Substitutions in a nanobody against a Rhizobium MIP18 family-like protein

The target, a MIP18 family-like domain-containing protein from Rhizobium: MTTPQPITDSVVLLALRTIHDPEIGTDIVELGLIYQVEIQPDAAVRIVMTTTTRACPASAFIADAVRERLGTIPGIGRITVDLVYEPPWSPDMIGRLVA

The starting nanobody (VHH), the binder: QVQLVESGGGLVQPGRSLRLSCAASGYTSSILLMAWYRQAPGKQRELVASILSNGYANYADSVKGRFTISRDNGKNTVYLQMNSLKPEDTAVYYCNVNPLGYWGQGTQVTVSS

Predicted complex (target, then binder):
């Protein structure tokens, strides 16, 4: 017998790390593109995020990828992805892992 | 319901320091970005500094080297250490965790001789 797994921010963030920015190639969590993960008791999930460039075709592609990837999580409810550009993303939000 | 409570503002002389704090409560989620904004009379609200949960921070050019943002992830609290204050830093300072959502009430900072 399989019980539903709880939807947690850790589960959501782990899933988001499988999505890579097509321009930079680093995952969207490491890039600092995810501003907020909100999970409701009914397992609805809201992602507030940004992109490295405003209003480019890649921005819609990444938002769609987020919705699709999270939609594969068993037990997840309604998924909302809000793209925001304030505060603006900057290269300072990238981890210093390349050093 | 998310609540944001700013504190630490006041009236100080130029060259002095203040430390602002903001506690976020009522969240059932991960707050990855926390930020400080300010609004002077007659001007638009502007970003002062932002910080991600991993500690990476970004600053407005006008405050670089003078202000330091930091956070305590265990308390969902963000801080702004403001050194070498100038009269042009006079403003209401707001913390924010989601630009589409809720803003704190703000805390007044006045820098005057």
């Amino acid at each position: 017998m399989t019980t539903p797994q709880p939807i947690t921010d850790s589960v959501v963030l782990l899933a988001l790390r499988t999505i890579h920015d097509p321009e930079i190639g680093t995952d969207i969590v490491e890039l600092g593109l995810i501003y907020q993960v909100e999970i409701q008791p009914d397992a609805a999930v809201r992602i507030v995020m940004t992109t490295t460039t405003r209003a480019c075709p890649a921005s819609a592609f990444i938002a769609d990828a987020v919705r699709e990837r999270l939609g594969t999580i068993p037990g997840i409810g309604r998924i909302t992805v809000d793209l925001v550009y304030e505060p603006p993303w900057s290269p300072d939000m990238i981890g210093r892992l390349v050093a | 319901q998310v609540q944001l409570v700013e504190s630490g503002g006041g009236l100080v002389q130029p060259g002095r320091s203040l430390r602002l704090s903001c506690a976020a409560s009522g969240y059932t989620s991960s707050i990855l970005l926390m930020a400080w904004y300010r609004q002077a009379p007659g001007k638009q609200r502007e970003l002062v500094a932002s910080i991600l949960s991993n500690g990476y921070a970004n600053y407005a050019d006008s405050v670089k080297g003078r202000f330091t943002i930091s956070r305590d992830n265990g308390k969902n609290t963000v801080y702004l250490q403001m050194n070498s204050l100038k009269p042009e830093d006079t403003a209401v300072y707001y913390c924010n965790v989601n630009p589409l959502g809720y803003w704190g009430q703000g805390t007044q900072v006045t820098v005057s001789s």

Numbering is sequential along each chain and follows no antibody scheme. Every structure and binding effect described here is computed, not measured.

The site centers on the target strand that begins at Y35. The binder's CDR1 runs alongside it, with backbone hydrogen bonds from S30 to target V37 and from L32 and L33 to target Y35. CDR3 lies against target Q36, D82, V84 and E86, while CDR2 reaches target G32 and M93. Each mutant is made from the working design, the best so far, and compared with it. Substitutions always refer to the binder.

N58→K + P99→D gives a large predicted loss. N58 in CDR2 only grazes target S90 and D92, while P99 in CDR3 rests against target V84 and E86. The mutant cannot be placed reliably on the target. Aspartate may be unwelcome between a hydrophobic valine and another acid, but the two substitutions cannot be judged separately.

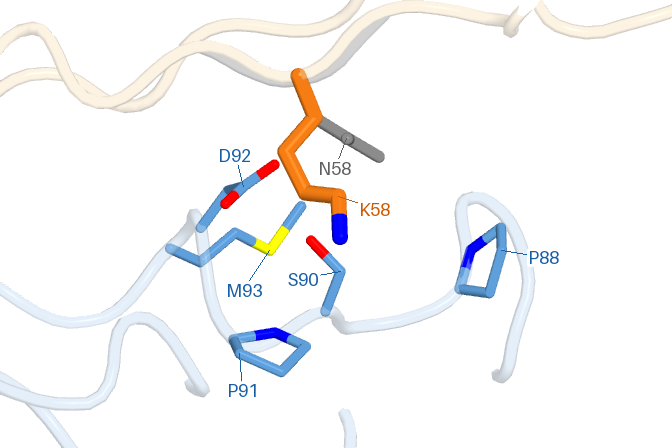
N58→K laid onto the earlier pose near target S90 and D92, with the old side chain gray, the new one orange and target residues blue. The close-ups each come from a single predicted structure, whose polar contacts are dashed; the text counts only contacts that most of the models share.

L33→M + L52→S brings a large predicted gain and becomes the working design. M33 keeps leucine's backbone bond and its contacts with target Y35 and P87, and adds target M93. In CDR2, L52 lay against target G32 and M93, whereas S52 hydrogen-bonds to the backbone of target R96 and touches L97. The pose shifts: binder S53 and N54 also engage this C-terminal tail, and framework Y37 lets go of target E86. The new hold on the tail may explain the gain, though this pair alone cannot assign the credit.

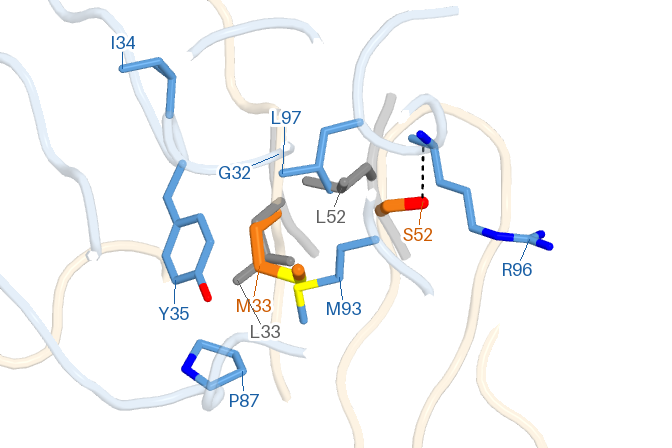
L33→M + L52→S with target Y35, P87, M93, R96 and L97.

N98→V produces a large predicted loss. In the working design, this CDR3 asparagine touches target V48 and hydrogen-bonds to target D82. Valine has no polar group to offer the carboxylate and instead makes a backbone bond to target Q36. Binder S30 also loses contacts with target D9 and V37, so the cost probably extends into CDR1.

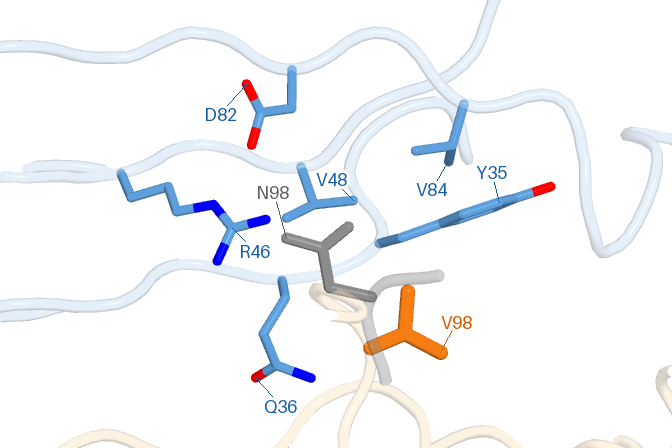
N98→V with target Q36, V48 and D82.

With S29→Y, the predicted loss is large. This CDR1 serine only skims target D9 and the stretch from Q36 to I39, yet the tyrosine mutant has no dependable pose. A lightly contacting residue can still sit in a tight space, and the ring may crowd the neighboring backbone pairing.

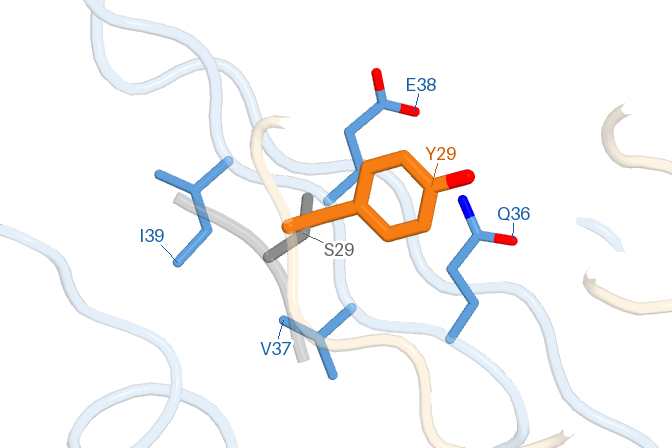
S29→Y beside target Q36, V37, E38 and I39.

L32→W + S52→F leaves predicted binding about level, and neither is kept. L32 touches target I34 and Y35. Tryptophan extends this to target L13, Q36, V37 and D9, hydrogen-bonding to D9 and Q36. F52 gives up serine's bond to target R96 but lies against target Y35 and L97. Meanwhile, binder residues 30, 32 and 33 lose their original backbone pairing. The added aromatic surface may simply offset the lost hydrogen bonds.

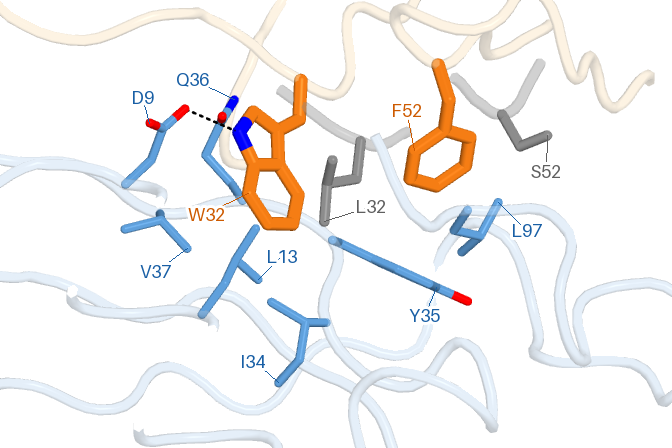
L32→W + S52→F with target D9, L13, Y35 and L97.

A large predicted loss follows P99→H. Proline's compact ring sits against target V84, and with histidine the model finds no convincing placement. Proline also restricts the backbone, so replacing it may loosen CDR3.

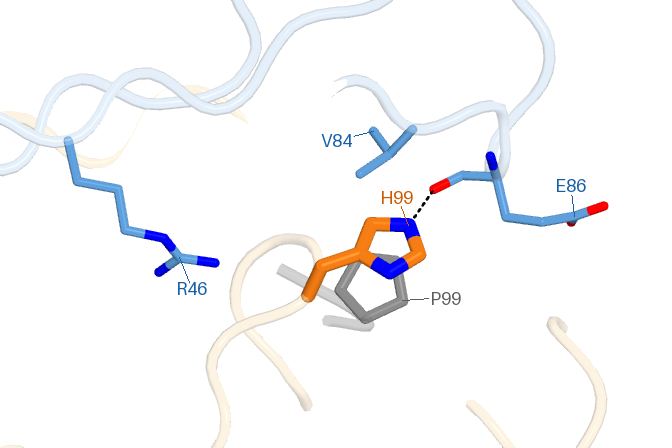
P99→H near target R46, V84 and E86.

S30→N + M33→K also ends in a large predicted loss. S30 hydrogen-bonds to target D9 and pairs with the backbone of target V37, while M33 lies among target Y35, P87 and M93. The mutant's pose is uncertain. Asparagine may fit poorly beside D9, and lysine brings a charge to a nonpolar patch, so either could be responsible.

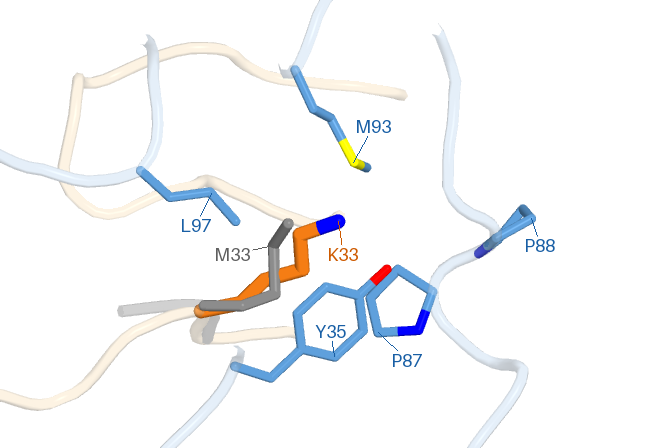
M33→K laid onto the earlier pose near target Y35, P87 and M93.

For P99→F, the result is a large predicted loss. Phenylalanine might be expected to suit proline's hydrophobic partner, target V84, but no reliable complex emerges. As with histidine, extra bulk or a freer backbone could be the cause.

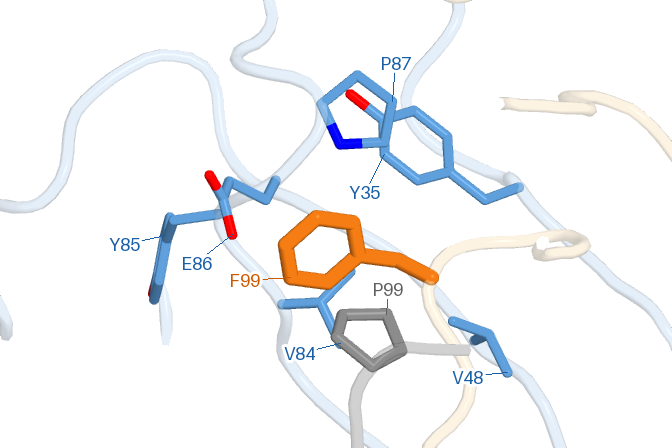
P99→F laid onto the earlier pose near target Y35, V84 and E86.

S52→L causes a large predicted loss. Leucine touches target R96 and L97 but cannot make serine's side-chain bond to the R96 backbone, and binder M33 loses target M93. This reversion points to serine as the source of the earlier gain. Size alone is an unlikely explanation, since phenylalanine was tolerated alongside W32. More plausibly, leucine gives up the hydrogen bond without enough in return.

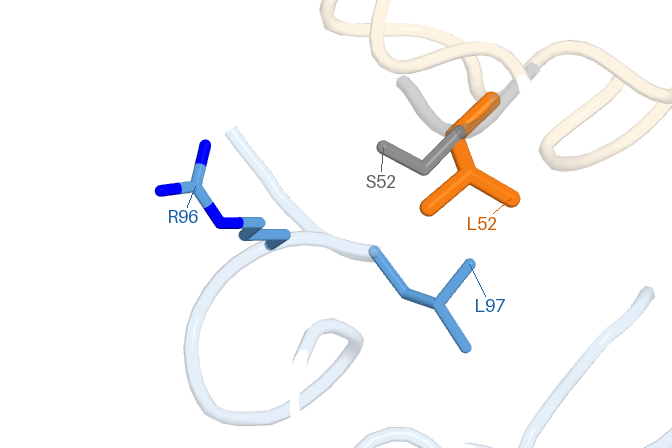
S52→L against target R96 and L97.

P99→I leads to a large predicted loss. Isoleucine offers target V84 an aliphatic partner, as proline does, yet the pose is again unresolved. With polar, aromatic and aliphatic replacements all faring badly, proline's particular shape and backbone constraint seem more important than hydrophobicity.

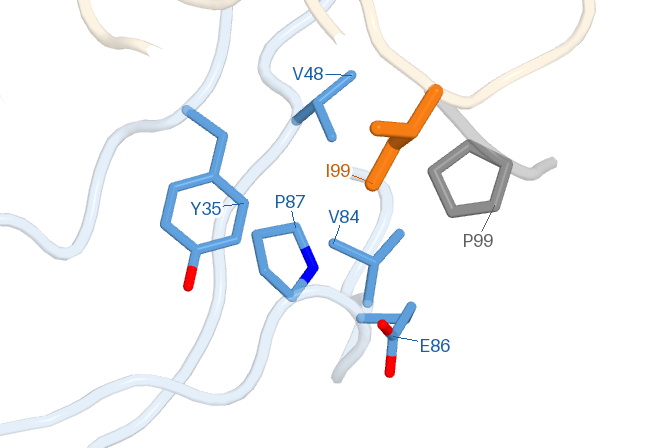
P99→I near target V48, V84 and E86.

S29→P results in a predicted loss. Serine's faint contacts along the target strand dwindle to a brush with target D9 and V37. These contacts explain little, although proline lacks both a hydroxyl and a backbone NH and may suit this stretch of CDR1 poorly.

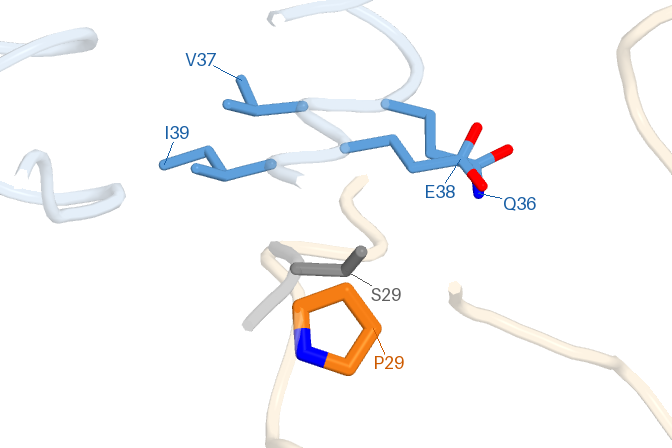
S29→P beside target Q36, V37, E38 and I39.

The predicted loss from S29→L + S30→L is large. Two small polar residues beside the target strand become bulky and hydrophobic, and no trustworthy pose remains. Leucine cannot reproduce the hydroxyl bond from S30 to target D9, and crowding at either position may add to the cost.

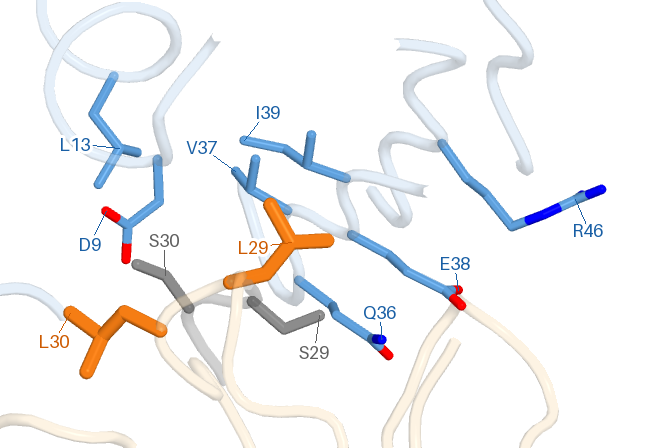
S29→L + S30→L laid onto the earlier pose near target D9, V37 and E38.

T28→R + Y56→Q yields a predicted loss. In CDR1, R28 retains threonine's backbone bond to target I39. In CDR2, Y56 hydrogen-bonds to target D92 and lies against D92 and R96, whereas glutamine keeps only R96. Binder L100 also loses target D82. The missing tyrosine contacts are a plausible cause, but neither substitution is tested alone.

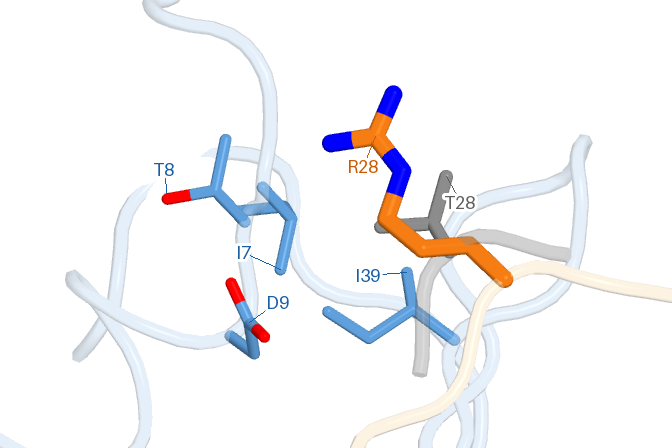
T28→R near target T8, D9 and I39.

M33→L delivers a predicted gain and is carried forward. Leucine keeps the backbone bond to target Y35 and the contacts with Y35 and P87, giving up only target M93. Elsewhere, binder Y27 meets target Q40 and P41, and binder Y37 regains target E86. The shorter, branched side chain may let the whole binder settle better. Methionine was evidently unnecessary for the earlier gain.

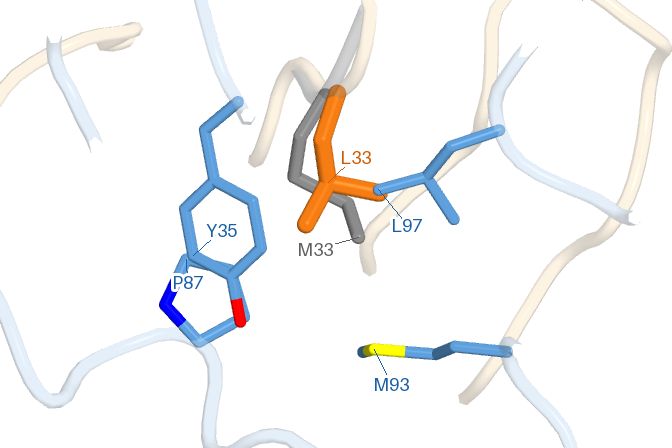
M33→L with target Y35, P87, M93 and L97.

L33→K incurs a large predicted loss. Leucine's neighbors, target Y35 and P87, present rings with no charge to balance a lysine, and the mutant cannot be positioned with confidence. Tested alone here, lysine supports the inference that this position needs a nonpolar side chain.

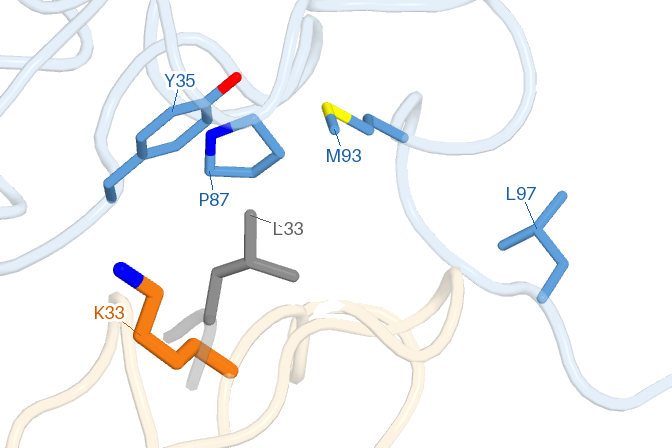
L33→K near target Y35, P87 and M93.

I31→V makes no clear predicted difference and is not adopted. Both CDR1 side chains touch target Q36, so isoleucine's extra carbon seems dispensable. Binder S53 loses its bond to the backbone of target L97 without an evident penalty.

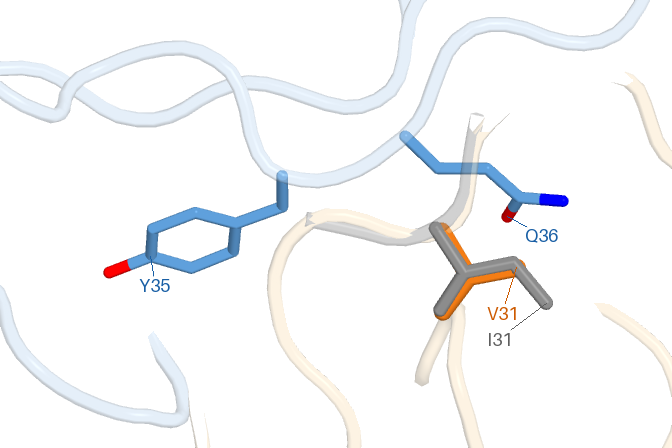
I31→V beside target Y35 and Q36.

N54→S + L100→P comes out as a large predicted loss. N54 in CDR2 hydrogen-bonds to the backbone of target R96 and V98 and also touches A99. L100 in CDR3 lies against target D82 and V84. The mutant has no reliable pose. Serine may be too short to bridge the tail, and a second consecutive proline may distort CDR3, but their shares are unknown.

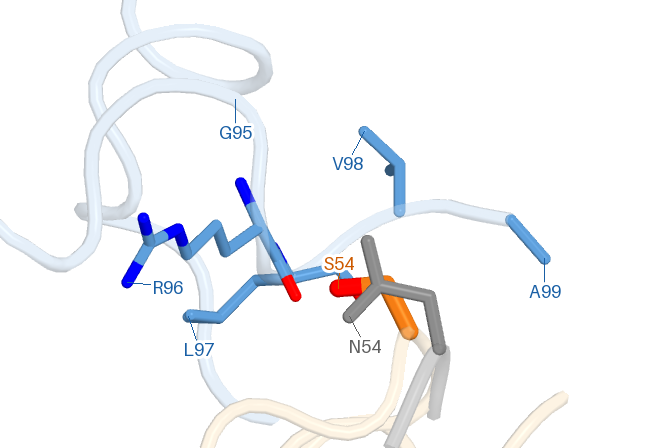
N54→S laid onto the earlier pose near target R96, V98 and A99.

The best design overall is the working design with L33 restored: QVQLVESGGGLVQPGRSLRLSCAASGYTSSILLMAWYRQAPGKQRELVASISSNGYANYADSVKGRFTISRDNGKNTVYLQMNSLKPEDTAVYYCNVNPLGYWGQGTQVTVSS

It differs from the start only by L52→S, which therefore accounts for its large predicted gain. Its interface is modelled with confidence.

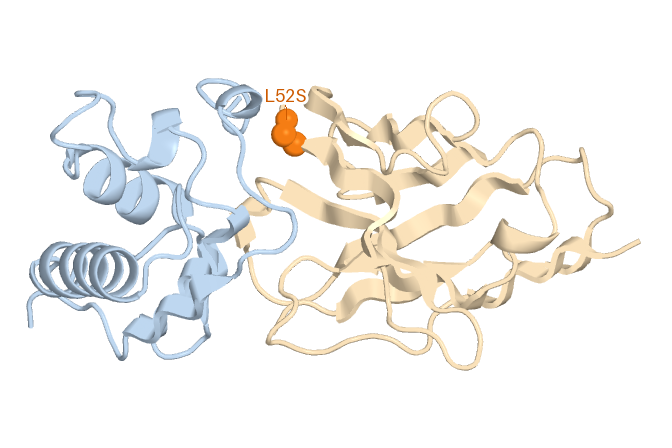
The final complex, with the target pale blue, the binder pale orange and the side chain that differs from the start as orange spheres.

The predictions favor a binder that pairs CDR1 with the target strand while CDR2 holds the target's C-terminal tail. In CDR1, they favor small polar serines at 29 and 30, which in the final model hydrogen-bond to target Q36 and D9, respectively. Position 33 does best with leucine against target Y35 and P87, and position 31 accepts isoleucine or valine. In CDR2, serine at 52 is preferred for its bond to the backbone of target R96. N54 and Y56 are worth keeping, though they were changed only in pairs. CDR3 is best served by asparagine at 98, facing target D82, and proline at 99, against target V84, with L100 beside them.

The predictions argue against tyrosine or proline at 29, leucine at both 29 and 30, lysine at 33, leucine at 52, valine at 98 and every tested replacement of P99. Extra contacts from larger side chains bring no predicted advantage here when they displace the existing hydrogen bonds.